Side-chain swaps in an antibody Fv against a helix-turn-helix protein

Our target is a DNA-binding helix-turn-helix protein, with this sequence: MNRFRVRSGALEKIMQERFLSVLELSKISGLSRPSLYSIINEKVSYVRVANCKKLADALEVSVEDIFFIENDDR

We start from this antibody Fv, its heavy chain (HC) and light chain (LC) each numbered sequentially: VH: EVQLVESGGGLVQPGRSLRLSCAASGFSFSNFVMHWARQVPGKGLEWVSGINPDGSVKEYADSVKGRFAMSRDNAKNSLYLEMNSLRTEDTALYYCAKFPDADYDDEEYLKDVWGQGTTVTVSS VL: DIQMTQSPSSLSASVGDRVTITCRASQSVVILLSWYQQKPGKAPKLLINSATTLQSGVPPWFSGSGSGTDFTLTISSLQPEDFATYYCQQRFKPPYTFGQGTKVEIK

Predicted starting complex, target first:
Amino acid sequence: MNRFRVRSGALEKIMQERFLSVLELSKISGLSRPSLYSIINEKVSYVRVANCKKLADALEVSVEDIFFIENDDR
Amino acid sequence: EVQLVESGGGLVQPGRSLRLSCAASGFSFSNFVMHWARQVPGKGLEWVSGINPDGSVKEYADSVKGRFAMSRDNAKNSLYLEMNSLRTEDTALYYCAKFPDADYDDEEYLKDVWGQGTTVTVSS
Amino acid sequence: DIQMTQSPSSLSASVGDRVTITCRASQSVVILLSWYQQKPGKAPKLLINSATTLQSGVPPWFSGSGSGTDFTLTISSLQPEDFATYYCQQRFKPPYTFGQGTKVEIK
Repeated sequence: MNRFRVRSGALEKIMQERFLSVLELSKISGLSRPSLYSIINEKVSYVRVANCKKLADALEVSVEDIFFIENDDR
Repeated sequence: EVQLVESGGGLVQPGRSLRLSCAASGFSFSNFVMHWARQVPGKGLEWVSGINPDGSVKEYADSVKGRFAMSRDNAKNSLYLEMNSLRTEDTALYYCAKFPDADYDDEEYLKDVWGQGTTVTVSS
Repeated sequence: DIQMTQSPSSLSASVGDRVTITCRASQSVVILLSWYQQKPGKAPKLLINSATTLQSGVPPWFSGSGSGTDFTLTISSLQPEDFATYYCQQRFKPPYTFGQGTKVEIK
């Protein structure tokens, strides 16, 4: 089963480098602030692919910059 | 009262160095990303640099990268810009600024704050 | 770097006119665009954050619209106190470039 996990610190690093707040990321990605905090703080093991795409698209980076596929990782 | 006050501007020769200071009061300085911007006489605004709350992340405009160094002292509520290898095109009015941080609802986080500016003139 | 191009560079208008200023980014900034007003001898003042959010204390005849690369500041009924230069700024990623400015002159 293909499951996306957040790369530890990757989203936080992008946000820090762009001085981007969680509220601003919520507005541009369409994800709720609680969902973003859960991803940032790694309170969830996996993130649905649709939400991975929303984050990557909003930040104009690839999904692989923020997440990795656990079951397809070689 | 929320206030930013820049100082340290002056007339210097090309190739010399100058250090700008910005004193903050009336808000929780250590919680905010802080910025320097400048305005060349007769021209528009230019963003110069930014620094995150703990000072661990600094970003610079390409025109100043490698020559300018931004820093902060949260214990003194102070922001600094060390300007080295100054050029005539660095002549400008320099502002320190706080931009809104949308993570919070408090008025303190929702307002921009700008200083009055300090003038730097680089001339032979 | 993201280039910000404002149009027009200057304009003259009468009190009561609808004024439109545009800002174009060289790549998408989604909605992370701010509008500032600057009067002579004064520091800039934020009018609009995140493309559409009017700041507290800003008159209601100011509005912002747009997303992606194309943004508009609208002054629906120009007042004498709106004589100023207006700047857009992208806040998507550093360097946080400003547009070159639009000077609005009252006839």

Every structure and binding outcome here is a computed prediction, with nothing measured at the bench.

Our first mutant combines HC A102V with LC F92N, and its predicted affinity is far lower. In the starting design, our baseline, HC A102 rests against target L23, and the ring of LC F92 lies on target L59 and E60. The mutant cannot be placed reliably on the target, so we have no new contacts to read. Trading a ring for a small polar amide could cost hydrophobic packing, and valine could crowd its site, but we cannot separate the two.

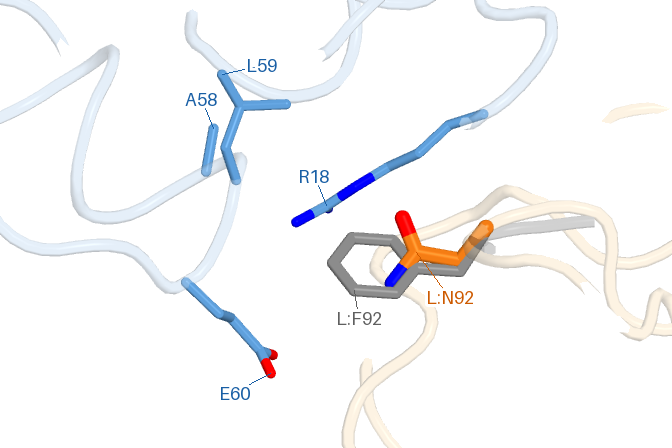
LC F92N near target R18, A58, L59 and E60, with the mutant laid onto the baseline pose; in close-ups the old side chain is gray, the new one orange and target residues blue. Throughout, dashed lines are the polar contacts of just the one model drawn; only those that persist from model to model count as bonds in the text.

Next comes LC S50N/R91K, which is predicted to impair binding. In the baseline, LC S50 only grazes target K27, and LC R91 has no consistent partner. Both swaps look conservative, yet the mutant has no dependable binding position. Such sparse contacts don't explain the loss.

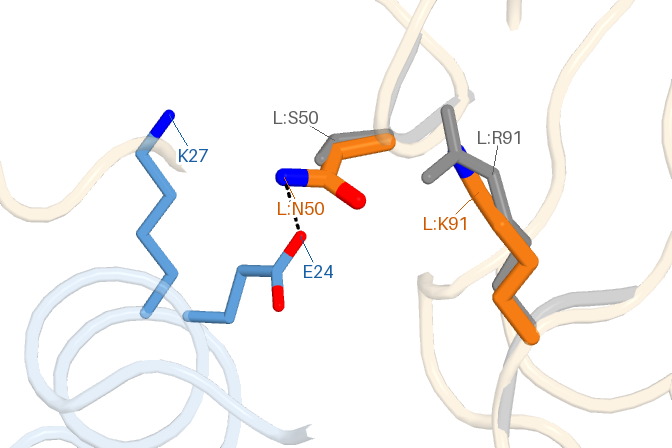
LC S50N/R91K beside target E24 and K27.

Now we pair HC Y109E with LC V30A, and predicted binding is improved. HC position 109 makes no lasting contact as either tyrosine or glutamate. LC position 30 sits against target I28 both before and after, so a methyl group appears to be enough there. The contacts don't reveal which swap helps or why. We carry both forward as the new baseline.

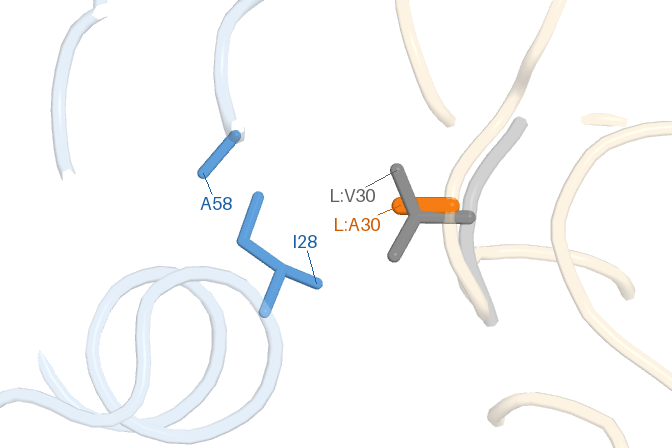
LC V30A with target I28 and A58.

With HC G50V and LC A30P, predicted affinity is lower. HC G50 lies at the edge of target F19, and LC A30 meets target I28, but the mutant's placement is uncertain. Valine may need room that glycine leaves free, or proline may constrain the first LC loop unfavorably. We keep neither.

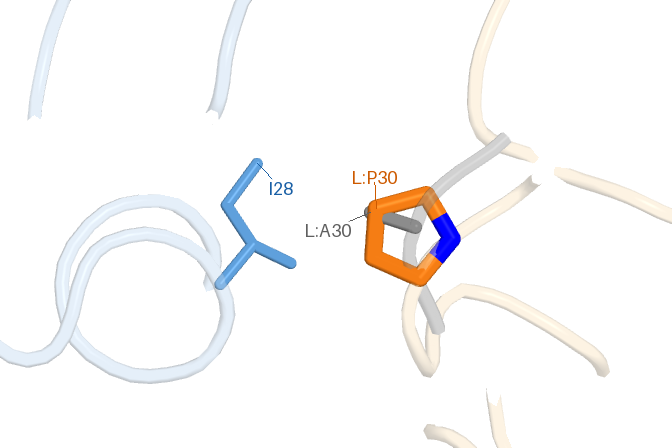
LC A30P next to target I28.

Take a single swap, LC L32F. Predicted binding is sharply reduced. The leucine nestles against target E24 and I28, one turn apart on a helix, and with phenylalanine no convincing complex emerges. Both side chains are hydrophobic, so the likely issue is shape: a broad, rigid ring may not fit where a branched leucine does.

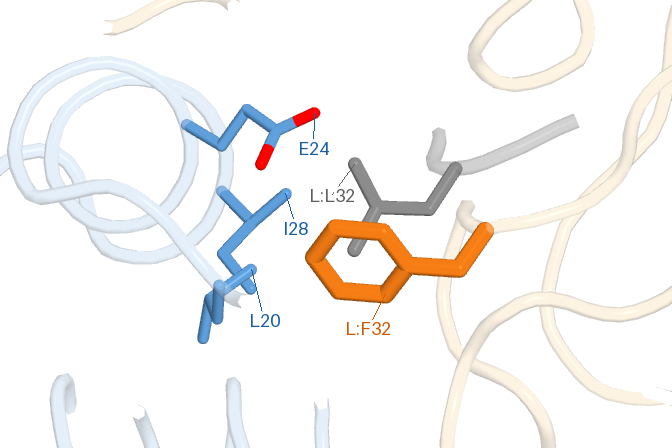
LC L32F among target L20, E24 and I28.

What about LC L32F/R91Y? This pair is predicted to impair binding severely. It replaces the same leucine on target E24 and I28, along with an arginine that had no regular partner at the start, and again we get no trustworthy arrangement. Since LC L32F causes a large drop alone, all we learn about the tyrosine is that it doesn't rescue it.

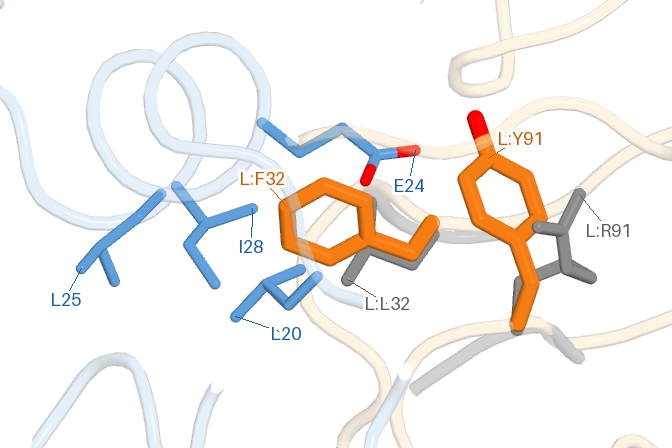
LC L32F/R91Y laid onto the baseline pose, with target L20, E24, L25 and I28.

We turn to the third HC loop with HC A102S/D103A, and predicted affinity is higher. In the starting design, HC D103 made hydrogen bonds to the backbone of target V22 and L23, but in the current baseline it merely brushes target S21 and R33. As alanine it has no persistent contact, while HC position 102 trades a light touch on target L23 for one on S21. Perhaps it helps to remove a charge that lacks a firm partner, though the serine could matter too. Both swaps join the baseline.

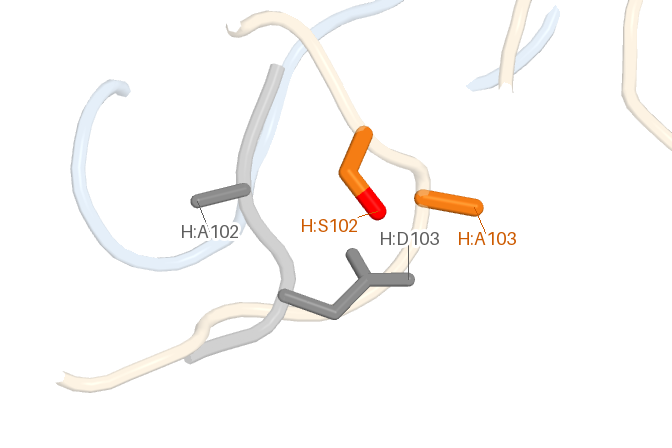
HC A102S/D103A, with the earlier binder laid onto the new pose and no target residue close enough to draw.

With HC V57T/D101Y, predicted binding is essentially unchanged. HC V57 leans on target Q16, whereas the similarly sized threonine leans on target F19. HC D101 skims target F19, and the tyrosine skims target S21. This looks like an even exchange of contacts, and the baseline stays as it is.

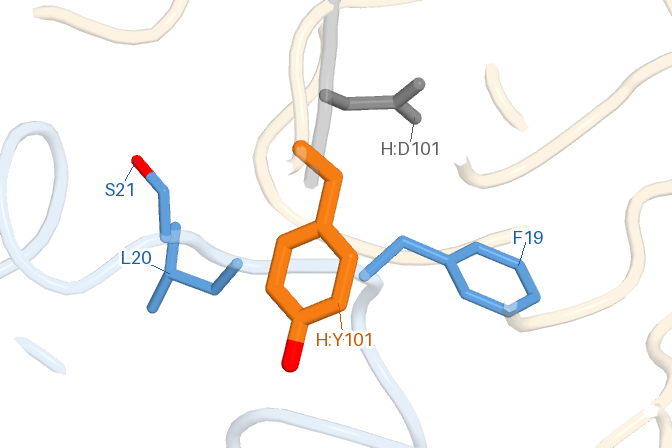
HC D101Y near target F19, L20 and S21.

HC D105R reverses a charge, and predicted affinity is about the same. The aspartate makes glancing contact with target S21 and Y37, and the arginine with Y37 alone. If opposite charges serve equally well, this position probably contributes little. We stay with aspartate.

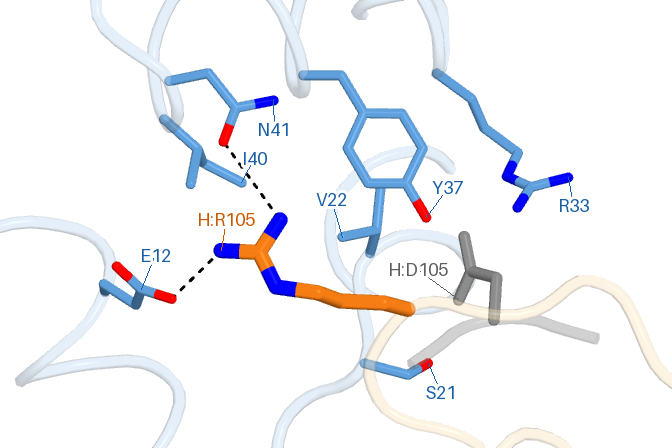
HC D105R with nearby target residues, including S21, R33 and Y37.

Our next mutant carries HC V33G and LC I31M. Predicted binding is greatly reduced. HC V33 presses against the ring of target F19, and LC I31 lies along target K27; after the swaps, the complex is too uncertain to interpret. Glycine removes a hydrophobic side chain from beside that ring, and methionine replaces a compact branched group with a flexible one. Either could plausibly loosen the fit.

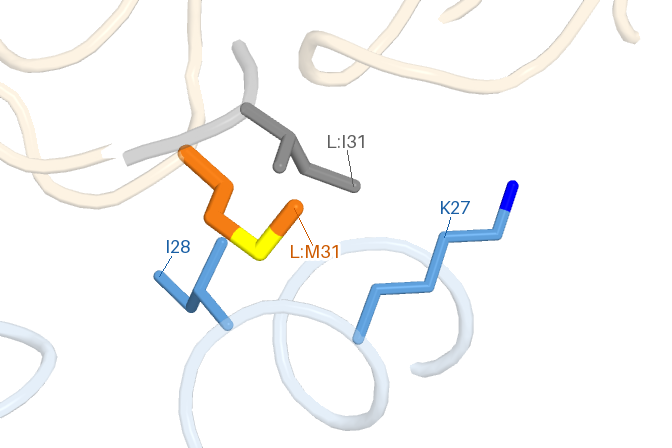
LC I31M alongside target K27 and I28.

HC N52H, on its own, is predicted to impair binding. The asparagine sits snugly against target F19, while the histidine makes only faint contact with target Q16 and F19. You might expect one ring to welcome another, but the smaller amide seems to fit this spot better.

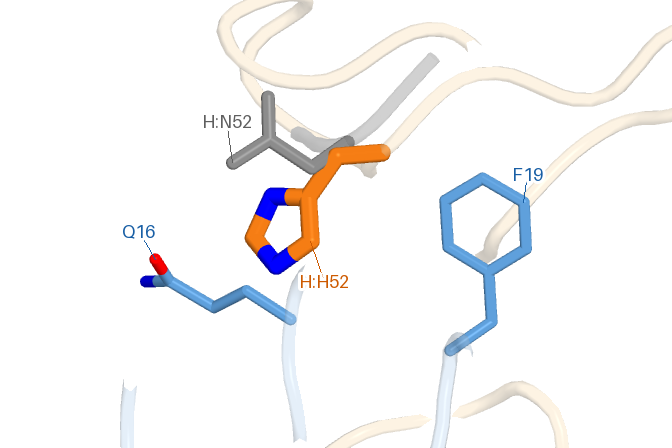
HC N52H with target Q16 and F19.

Now consider HC D105V, which leaves predicted binding much as it was. The aspartate's marginal contacts with target S21 and Y37 give way to a marginal one with Y37. A hydrophobic side chain apparently finds no more to hold here than arginine does, and we don't adopt it.

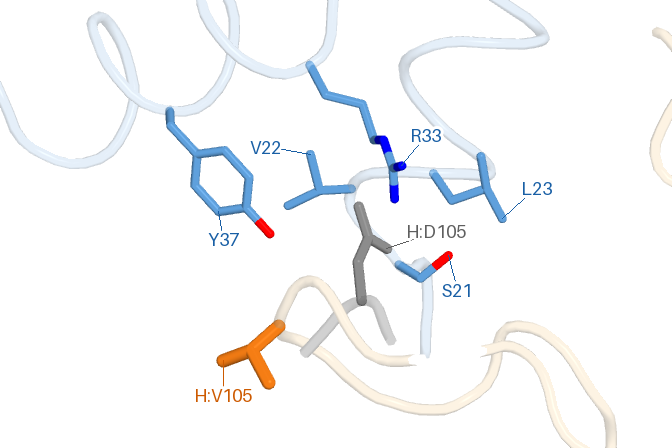
HC D105V near target S21, V22, L23, R33 and Y37.

When we combine HC D105Q with LC P94K, predicted affinity is lower. The glutamine just reaches target Y37, like the other replacements there. LC P94, however, fits against target E17 and R18, and the lysine holds no stable contact. Its neighbors shift too: LC F92 loses target L59, and LC K93 leaves target R18. A new salt bridge from LC K93 to target E60 and new packing of HC Y104 on target Q16 evidently don't compensate. Given the tolerance of HC position 105, losing the proline is the likelier cause, although no mutant isolates it.

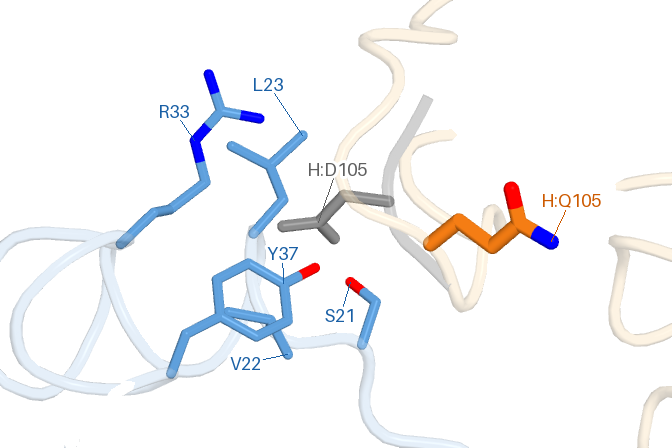
HC D105Q with target S21, V22, L23, R33 and Y37.

For HC V57K/S102N, predicted binding is reduced. The lysine keeps valine's contact with target Q16, and HC position 102 goes from brushing target S21 to brushing target F19 and E24. Both side chains grow and one gains a charge, but the contacts offer no clear explanation.

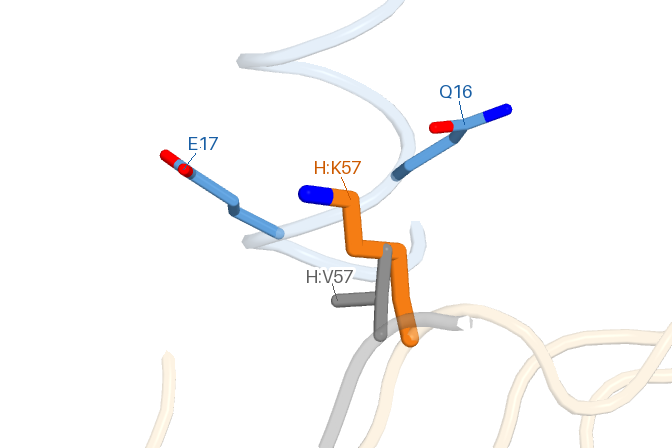
HC V57K beside target Q16 and E17.

Then we have LC Y96T, which is predicted to improve binding. The tyrosine makes a hydrogen bond to the backbone of target R18 and lies against R18 and F19, while the threonine has no sustained contact at all. Those losses can't explain a gain, but removing the bulky ring may let the target settle differently. In keeping with that idea, HC D101, which only skimmed target F19, now forms a salt bridge with target K27. We keep this swap.

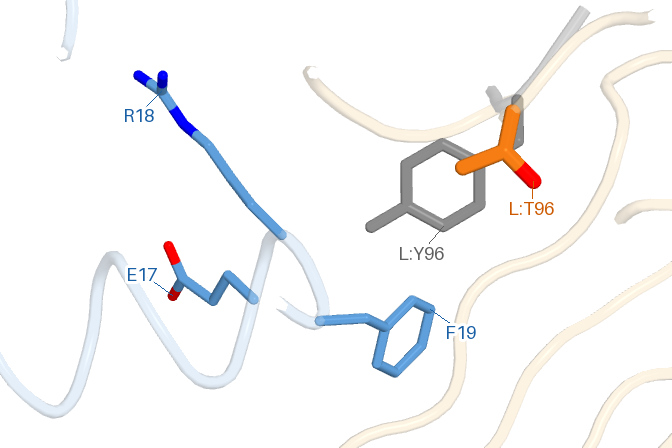
LC Y96T near target E17, R18 and F19.

That gives us the best design, carrying HC A102S/D103A/Y109E and LC V30A/Y96T. Its predicted affinity is far higher than the starting design's, with moderate confidence in the modelled interface. Here is its sequence: VH: EVQLVESGGGLVQPGRSLRLSCAASGFSFSNFVMHWARQVPGKGLEWVSGINPDGSVKEYADSVKGRFAMSRDNAKNSLYLEMNSLRTEDTALYYCAKFPDSAYDDEEELKDVWGQGTTVTVSS VL: DIQMTQSPSSLSASVGDRVTITCRASQSVAILLSWYQQKPGKAPKLLINSATTLQSGVPPWFSGSGSGTDFTLTISSLQPEDFATYYCQQRFKPPTTFGQGTKVEIK

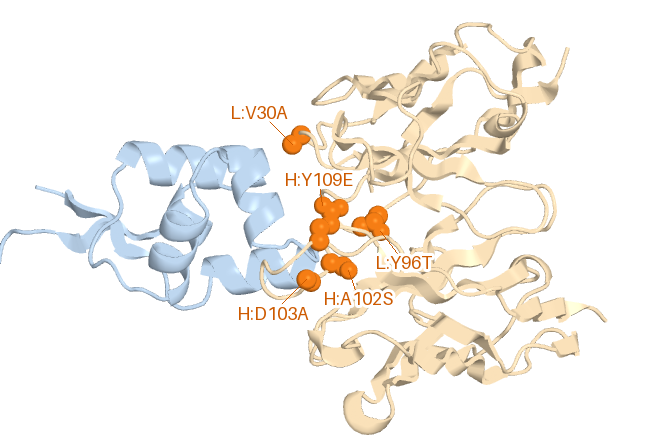
The whole final complex, with the target pale blue, the binder pale orange and the side chains that differ from the start as orange spheres.

So what does this target want from a binder? The predictions favor a close fit around two features. One is target F19, in a loop, together with the helix end just before it. HC V33, N52 and E59 and LC P94 surround that ring, HC V57 meets target Q16, and LC K93 and P94 rest on target R18. Asparagine is preferred to histidine at HC 52, and paired swaps suggest keeping the valine at HC 33 and the proline at LC 94.

The other is the target helix bearing E24, K27 and I28. It takes aliphatic side chains at LC 30, 31 and 32, with leucine strongly favored over phenylalanine at 32. Polar partners complete the patch in the final model: LC S50 hydrogen-bonds to target K27, LC R91 forms a salt bridge with target E24, and HC D101 pairs with target K27, though it also sits near the like charge of E24. Off to the side, the aromatic LC F92 covers target E60.

Elsewhere, the predictions favor threonine over tyrosine at LC 96 and, as a pair, small neutral residues at HC 102 and 103, while HC 105 seems indifferent to charge. What they discourage is extra bulk against the target helix and swaps that disturb the packing around target R18 and F19.